User: How does a small binder grip a surface where acidic side chains, which are costly to strip of water, surround a hydrophobic patch? My target is a DUF7832 domain-containing protein from Neisseriaceae, and the design is a 68-residue minibinder.

Target: MYDNIRFHLDEEYPEGLPSENAATHIGMYWIWAAQTGLANPVWQTAPESAEDFANMLKGRTSGRRFLLKHMDGALTPDDFTEQGRQFTSYYYDDEEDGYGAFLEDYVRTLDTPSLGGFYHVPNTPETYKRLKPVFQAAFEQWKNNLESPVGEQP

Starting binder: RSREGLSAFAQAFQRAYDAHRGRIRSPAKRIRVLQFLYDLRRNEAKYTPGEQQALIEEHIRRIAAAMQ

A model of the two together, with the target as the first chain:
């Protein structure tokens, strides 16, 4: 399991802040992964989620809304394609010997201390617009690092 | 990760986090450590050298607590 809203709802979670704010960062990653072709195709074909998934891809609804309604507030390996699992394990999962930069990129890009904290980031298209190129650059760099070193020929 | 152009102070904070982040198992605790790190980096100019040393020691204590 890469992340779960429940991991963030501990005793130090800001008082008076809606619980769904604990999932904003998860939702931002999810919609980007889905738009990039990294989401398991089952979300598009399953009758109970297909319309909502299509609306999310079009930007009509947020990744957080889809995550909470259909995914029980969790990101798991089964939510992704094989490539999606490889990249998410590398970029999102700070517990492994990967790049591990997702949380740092989120905090740095949005300057979350200036917003009052990590969980105070607004769940808006404007926030996503700032994050999308950062996630995409990390993905492109990761793909480039999978290539053979210079001088290798078949 | 772009660490280029960071002051010696900012690099010390970043290095301490980078060395230990994989041992902070709770995402919520890791976020709080990372938030402290970035708040200090953005406010670096407000601190004397003595205050900077005390903040590095506090950062190390926060990392240690988050690993428990």
């Amino acid at each position: 399991m890469y992340d779960n809203i429940r991991f963030h709802l501990d005793e130090e979670y800001p008082e008076g802040l809606p619980s769904e704010n604990a999932a904003t960062h998860i939702g931002m990653y999810w919609i980007w992964a889905a738009q990039t072709g990294l989401a398991n195709p089952v979300w598009q074909t399953a009758p109970e989620s297909a319309e909502d998934f299509a609306n999310m891809l079009k930007g009509r609804t947020s990744g957080r809304r889809f995550l909470l309604k259909h995914m029980d507030g969790a990101l798991t390996p089964d939510d992704f394609t094989e490539q999606g699992r490889q990249f998410t394990s590398y970029y999102y999962d700070d517990e492994e010997d990967g790049y591990g930069a997702f949380l740092e990129d989120y905090v740095r890009t949005l300057d979350t201390p200036s917003l009052g904290g990590f969980y105070h980031v607004p769940n808006t298209p404007e926030t996503y617009k700032r994050l999308k190129p950062v996630f995409q650059a990390a993905f492109e760099q990761w793909k480039n690092n999978l290539e053979s070193p210079v001088g290798e020929q078949p | 990760r772009s660490r280029e152009g960071l002051s010696a102070f900012a690099q010390a904070f970043q290095r301490a986090y980078d060395a230990h982040r994989g041992r902070i198992r709770s995402p919520a605790k890791r976020i709080r450590v990372l938030q402290f790190l970035y708040d200090l980096r953005r406010n670096e100019a407000k601190y004397t050298p003595g205050e900077q040393q005390a903040l590095i020691e506090e950062h190390i204590r926060r990392i240690a607590a988050a690993m428990q």

Expert: It has to cover the patch while leaving the charges paired or solvated. All structures and outcomes here are computed predictions, with no measurement behind them.

At the start, the binder's second helix lays Ile31, Leu34, Gln35 and Tyr38 across a target surface that includes Leu103, Val107, Pro113 and Phe118. Flanking binder arginines pair with the target's acids.

User: What happens in the first round, with I31L and Q35V?

Expert: The pair is computed to be strongly unfavorable. In the starting binder, Ile31 rests against target Leu103 and Phe118, while Gln35 hydrogen-bonds to target Thr112. The variant has no reliably predicted binding arrangement. Valine cannot make that hydrogen bond and leucine branches differently from isoleucine, so either could be responsible.

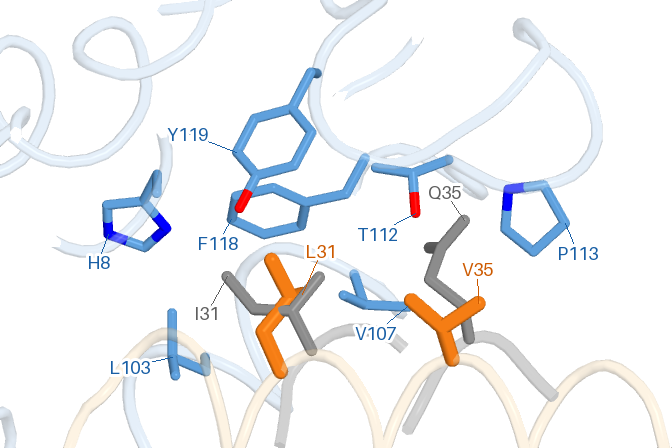
I31L and Q35V near target Leu103, Thr112 and Phe118, with old side chains gray, new ones orange and target residues blue. Only one of the repeated predictions is pictured each time, with dashes for its possible hydrogen bonds; the description keeps to bonds found in a majority of the models.

User: What about I56L, in the third helix?

Expert: It is computed to be favorable and gives the best design so far. Neither side chain keeps contact with the target. Elsewhere, binder Pro27 gains contact with target His8 and binder Gln35 settles against target Thr112, while binder Arg3 loses its salt bridge to target Glu104. The helices may shift, but the contacts offer no direct explanation.

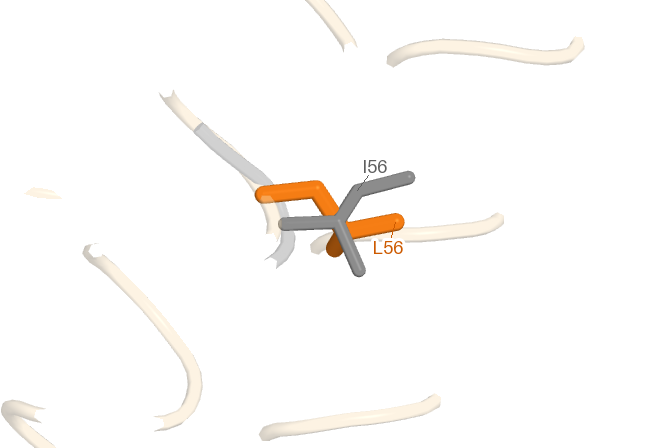
I56L, with no target residue near enough to draw.

User: Keeping Leu56, how do R1L and R30K fare?

Expert: Together they are computed to be unfavorable, so neither is kept. Binder Arg1, here paired with target Asp105 though close to the like charge of Arg108, becomes a leucine that only grazes the target. Binder Lys30 forms a salt bridge to target Asp94, but the His8 and Thr112 packing gained last round disappears. The mutations' separate effects are unresolved.

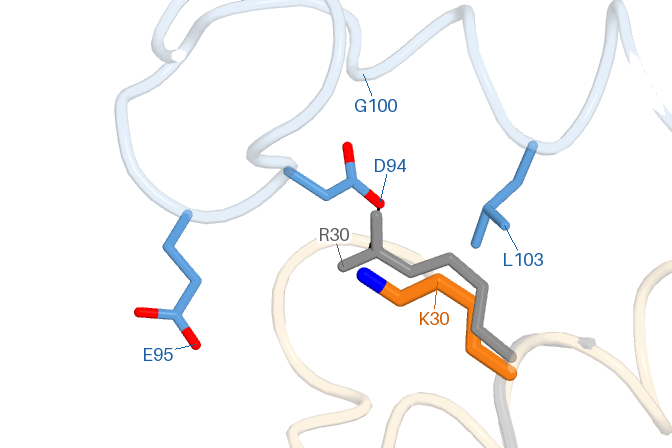
R30K beside target Asp94, Glu95 and Leu103.

User: And P27Y with A28F?

Expert: That combination is computed to be highly unfavorable. Binder Pro27 sits against target Phe7 and His8, and binder Ala28 lightly brushes the same residues. With aromatic rings at both positions, the binder cannot be placed with confidence, perhaps because this end of the helix becomes crowded.

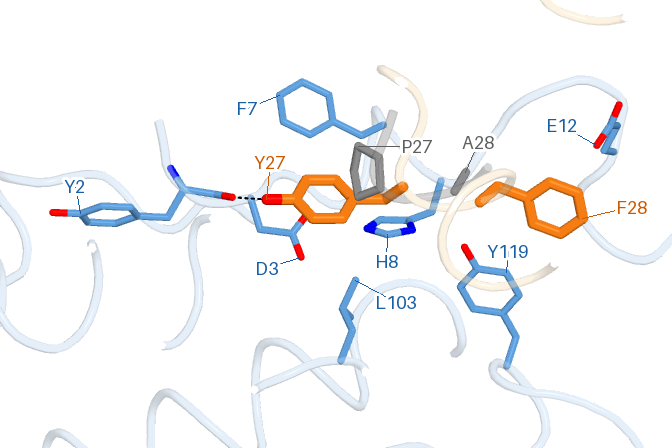
P27Y and A28F near target Phe7, His8 and Tyr119.

User: What does Q35Y do alone?

Expert: It is computed to be unfavorable by a wide margin. Binder Gln35 hydrogen-bonds to target Thr112 and fits against Pro113, Gly117 and Phe118, whereas tyrosine leaves no dependable model of the complex. The likely inference is that this niche accommodates a rigid ring poorly.

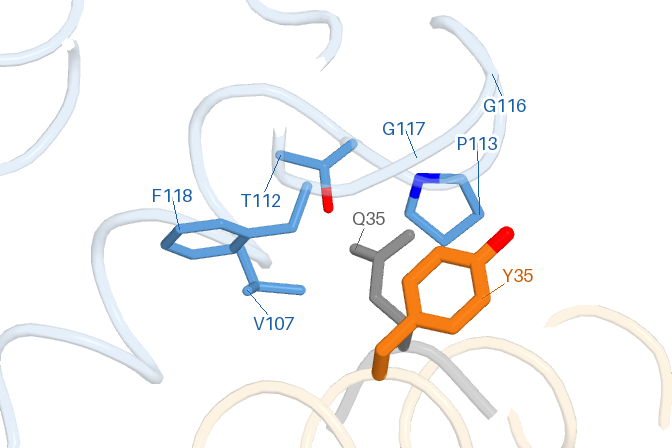
Q35Y among target Thr112, Pro113, Gly117 and Phe118.

User: Suppose Q35Y comes with Y38E?

Expert: This too is computed to be strongly unfavorable against the best design so far, and the binder's placement is uncertain. Binder Tyr38 normally hydrogen-bonds to target Glu104 and lies over Val107 and Arg108. Glutamate would remove that ring and bring like charges together, although Q35Y already suffices for a large loss.

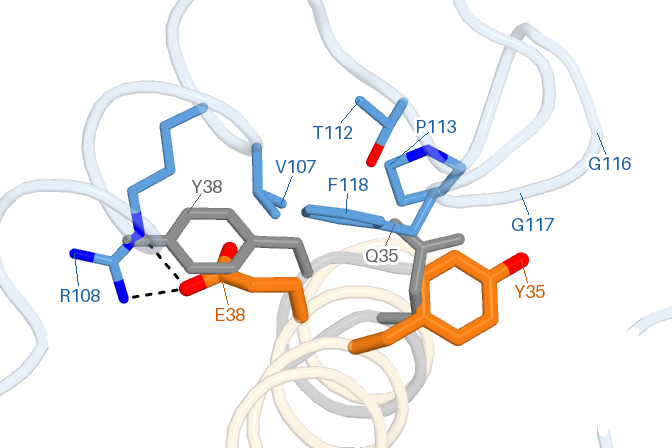
Q35Y and Y38E with target Val107, Arg108, Thr112 and Phe118.

User: How about R21I, R30K and Q35F?

Expert: The trio is computed to be very unfavorable. Binder Phe35 still touches target Pro113 and Gly117 but loses glutamine's bond to Thr112 and its contact with Phe118. Binder Ile21 gives up arginine's hydrogen bonds to the target backbone at Gly98 and Tyr99. These losses plausibly outweigh the salt bridge from binder Lys30 to target Asp94.

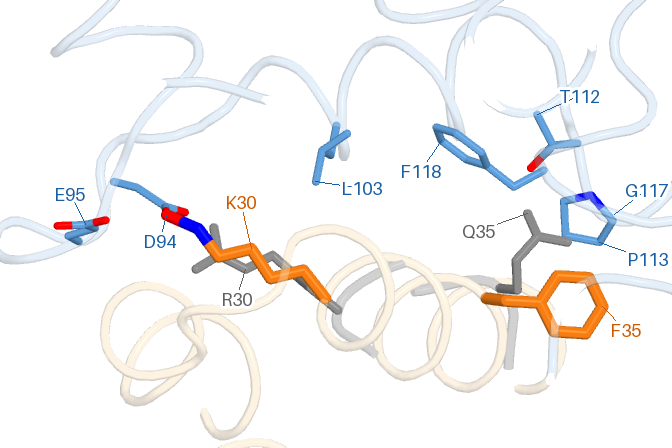
Q35F and R30K with target Asp94, Leu103, Pro113 and Gly117.

User: What comes of Q14F and D39E?

Expert: They are computed to be neutral and are not carried forward. Binder Gln14's hydrogen bond to target Glu104 gives way to a glancing contact, while binder Glu39 meets target Pro113 as aspartate does. Binder Arg3 regains its bridge to Glu104, which may compensate.

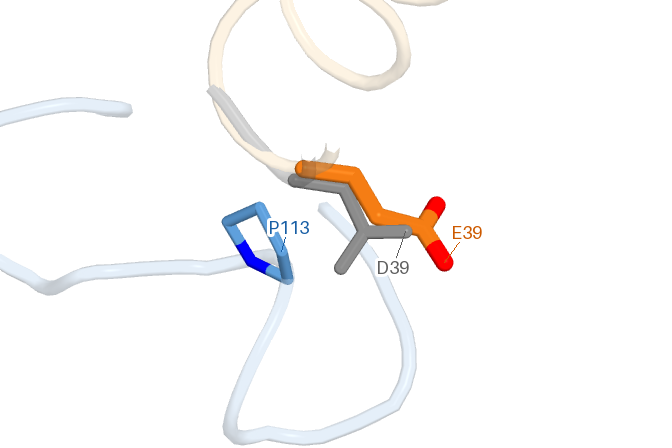
D39E next to target Pro113.

User: And a round with R21E, A28I and Q35M?

Expert: The result is computed to be sharply unfavorable, with no trustworthy bound structure. Glutamate cannot replace binder Arg21 as a donor to the target backbone, and methionine lacks the amide that binder Gln35 offers target Thr112. Isoleucine also adds bulk near target Phe7 and His8. Any of these could contribute.

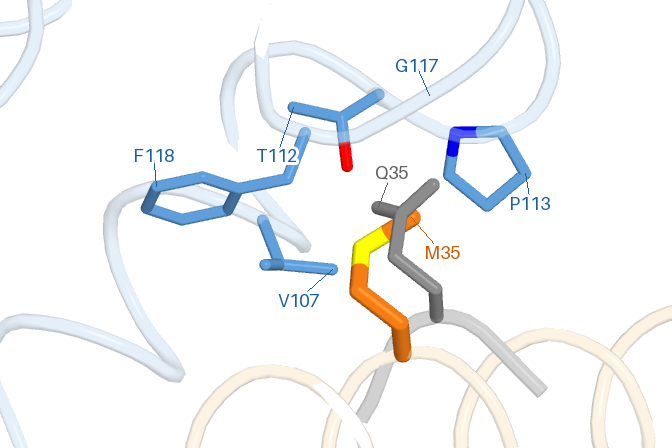
Q35M near target Thr112, Pro113 and Phe118.

User: What about R3Y with Q35D?

Expert: This pair is computed to be favorable, and both join Leu56 in the best design so far. Binder Asp35 keeps the hydrogen bond to target Thr112 and adds one to the backbone of Phe118, while giving up contact with Pro113. A short carboxylate seems well placed to accept a bond from a backbone NH. Binder position 3 has no lasting target contact before or after, and binder Arg1 gains a bridge to target Glu104. Asp35 is the more visible explanation, but the round does not isolate it.

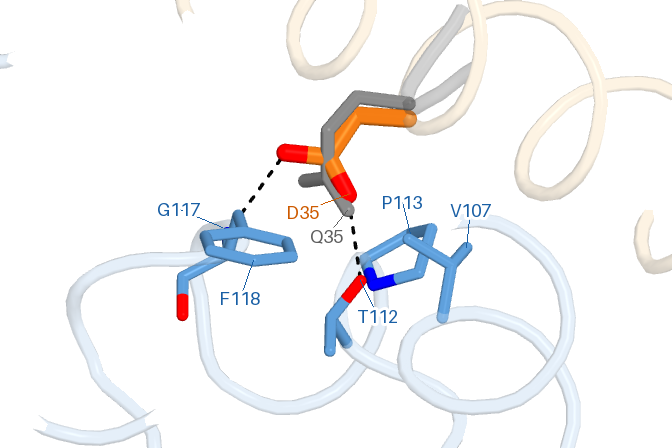
Q35D beside target Thr112, Gly117 and Phe118.

User: From there, what do R21T and I31F do?

Expert: They are computed to be unfavorable. Binder Phe31 retains isoleucine's contacts with target Leu103, Phe118 and Tyr119 and also reaches His8, His25 and Val107. Binder Thr21 touches target Tyr99 but loses arginine's hydrogen bond to its backbone. Broader contact need not mean better fit: the ring may crowd the patch, or the lost bond may matter.

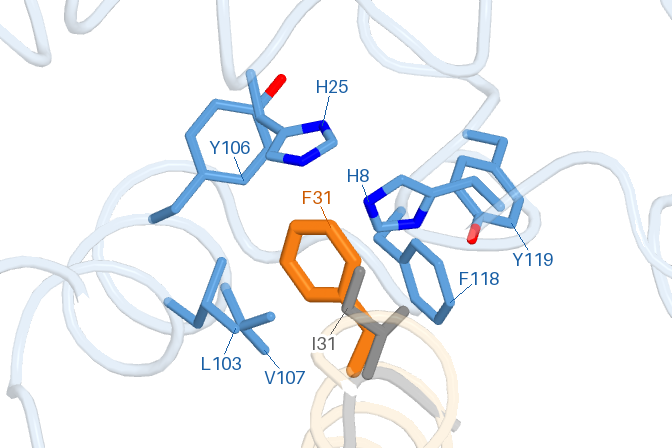
I31F among target His8, His25, Leu103, Val107, Phe118 and Tyr119.

User: How do F13L, R30K and L56I fare together?

Expert: The set is computed to be favorable and becomes the best design so far, with position 56 back to isoleucine. Binder Lys30 keeps arginine's contact with target Leu103 and adds packing and a salt bridge with Asp94. Binder positions 13 and 56 make no persistent target contact, though they could affect the fold. Lysine also appears in two unfavorable combinations, so it cannot take sole credit.

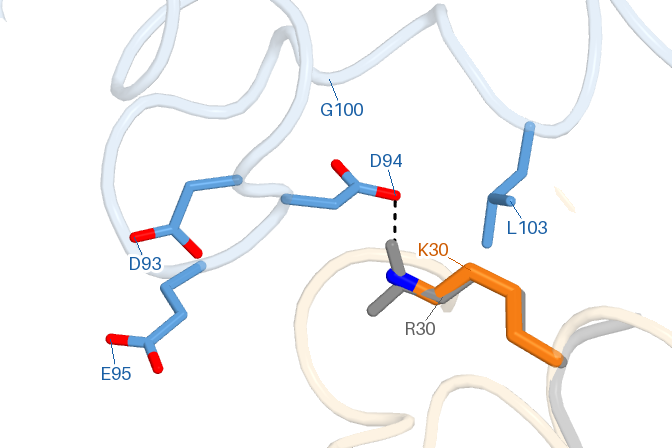
R30K near target Asp94, Gly100 and Leu103.

User: What happens with I31W and R32N?

Expert: These mutations are computed to be strongly unfavorable. Binder Trp31 extends isoleucine's contacts to target His8 and Val107, while binder Asn32 loses arginine's salt bridges to target Asp10 and Glu12. Farther along, binder Tyr38 and Arg42 lose touch with target Pro113 and Ser114, respectively. Lost charge pairing and a helix nudged by the large ring are both plausible causes.

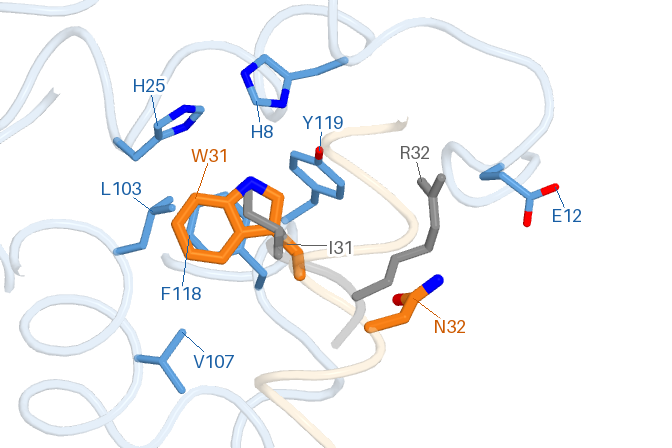
I31W and R32N with target His8, Glu12, Leu103 and Phe118.

User: And D39A by itself?

Expert: It is computed to be neutral, so Asp39 stays in the binder. Alanine leans on target Pro113 just as aspartate does, suggesting that this contact needs no carboxylate.

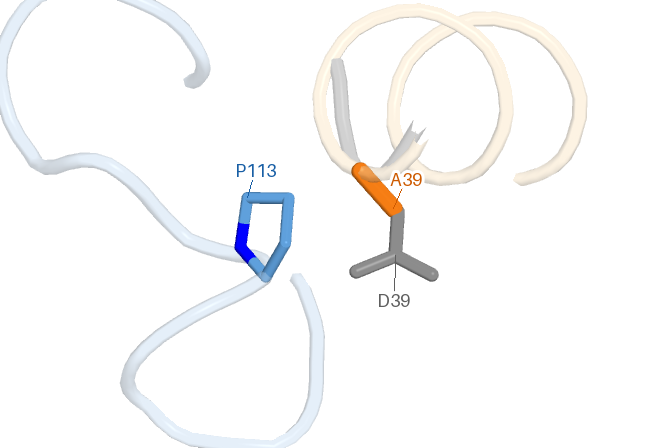
D39A next to target Pro113.

User: What about R25Q?

Expert: The prediction is essentially unchanged, and arginine is retained. Binder Arg25, in a loop, only skims target Glu95 in the best design so far, and glutamine makes no stable contact. There appears to be little to lose here.

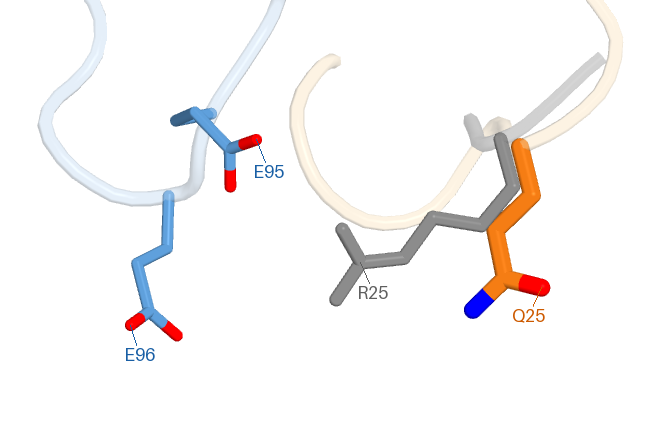
R25Q near target Glu95 and Glu96.

User: How does P27Y do alongside R42S?

Expert: The pair is computed to be neutral and is not kept. Binder Tyr27 preserves proline's contacts with target Phe7 and His8, reaches Tyr2 and Asp3, and hydrogen-bonds to the Tyr2 backbone. Binder Ser42 loses arginine's salt bridge to target Asp111, so a gain and a loss may cancel. Tyrosine's tolerance here casts suspicion on A28F in the earlier pairing, although the background differs.

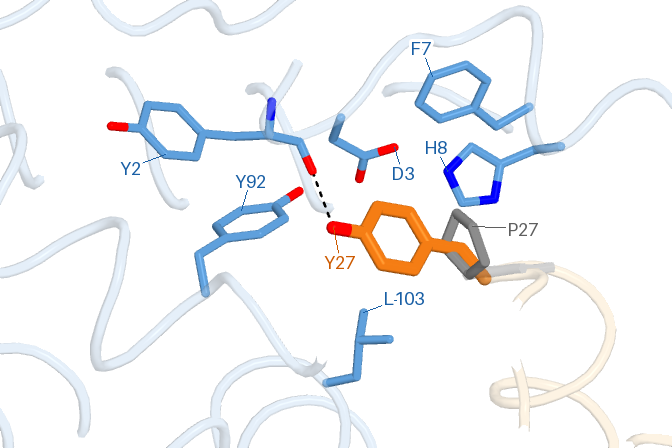
P27Y with target Tyr2, Asp3, Phe7 and His8.

User: What does D18G do?

Expert: It is computed to make little difference and is left out. Binder Asp18 lies near the like charge of target Glu104, and glycine has no contact there. Either the repulsion is mild, or its relief is offset by glycine's poor helix propensity.

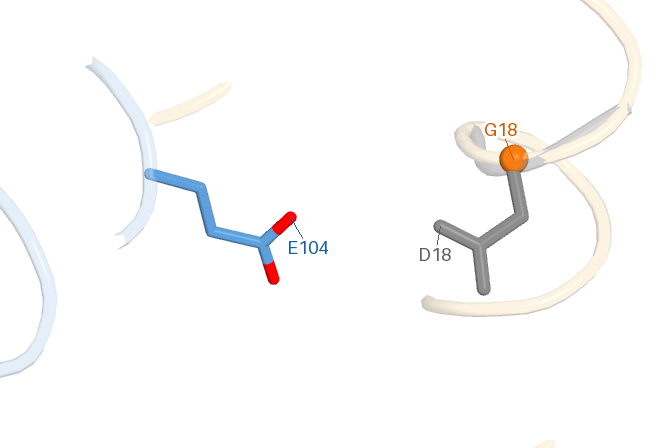
D18G near target Glu104.

User: And V33L, D35E and D39S?

Expert: This round is computed to be unfavorable. Binder Glu35 keeps aspartate's hydrogen bonds to target Thr112 and Phe118 and adds contact with Val107 and Pro113. However, binder Ile31, Tyr38 and Arg42 lose contact with target Tyr119, Pro113 and Ser114, respectively, as though the longer side chain displaces the helix. Binder Ser39 only brushes Pro113 and position 33 stays off the interface, but either mutation could share the blame.

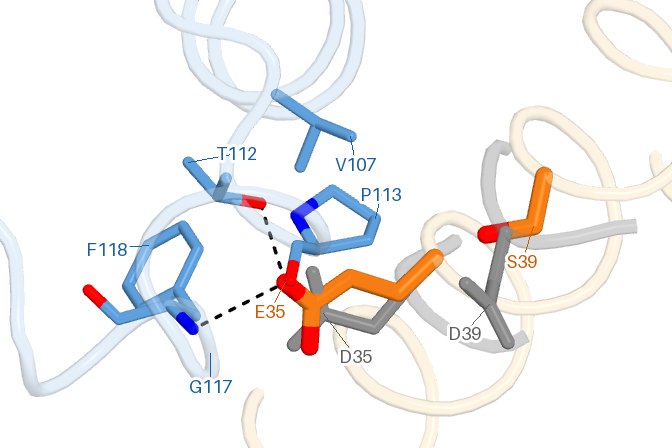
D35E and D39S beside target Val107, Thr112, Pro113 and Phe118.

User: What about R21Y?

Expert: It is computed to be neutral, leaving arginine in place. Binder Arg21 pairs with target Asp94 and hydrogen-bonds to the backbone at Gly98 and Gly100. Tyrosine instead rests on target Tyr99 and bonds to its backbone, apparently a comparable way to hold this loop.

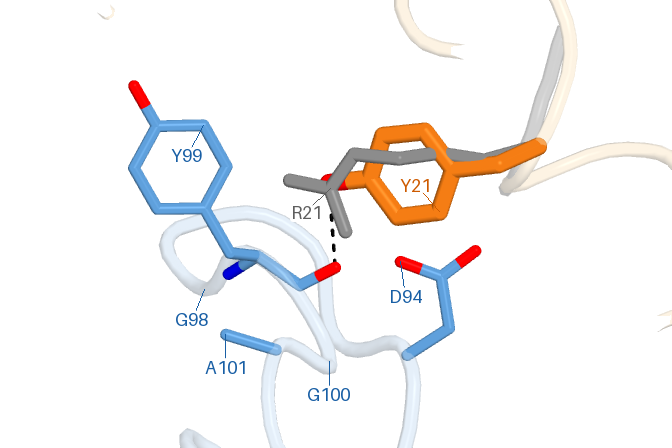
R21Y with target Asp94, Gly98, Tyr99 and Gly100.

User: Which design ranks best overall, and what does this target want?

Expert: The best variant carries R3Y, F13L, R30K and Q35D. It is computed to be far more favorable than the start, with a confidently predicted interface.

Its sequence: RSYEGLSAFAQALQRAYDAHRGRIRSPAKKIRVLDFLYDLRRNEAKYTPGEQQALIEEHIRRIAAAMQ

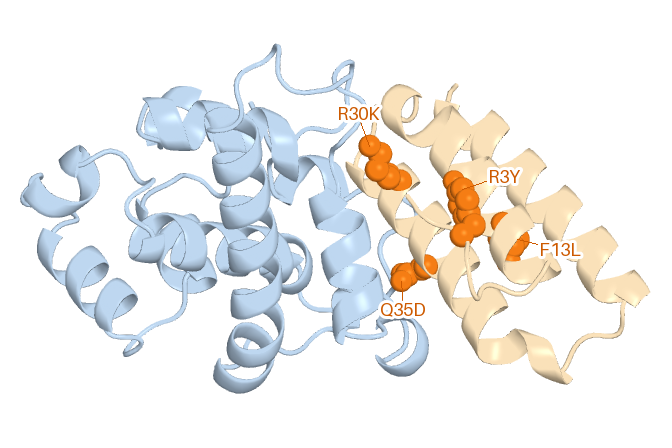
The whole final complex, with the target pale blue, the binder pale orange and side chains that differ from the start as orange spheres.

The predictions favor an interface carried by the binder's second helix. Ile31 and Leu34 cover the target's hydrophobic patch, while Tyr38 adds an aromatic face and a hydrogen bond to target Glu104. Support for Leu34 and Tyr38 comes mainly from their contacts. Binder position 35 favors a compact hydrogen-bond acceptor facing target Thr112 and the Phe118 backbone, with aspartate in the best design.

Around that center, the favored binder pairs Lys30 with target Asp94 and Arg32 with target Asp10 and Glu12, and offers a long hydrogen-bond donor, arginine or tyrosine, at position 21. Binder positions 18, 25 and 39 each tolerate the single mutation tried.

The predictions argue most clearly against an aromatic ring at binder position 35. With less certainty, because the mutations come in groups, they also disfavor other hydrophobic residues there, extra bulk at 28 and 31, and removal of the positive charge at 32.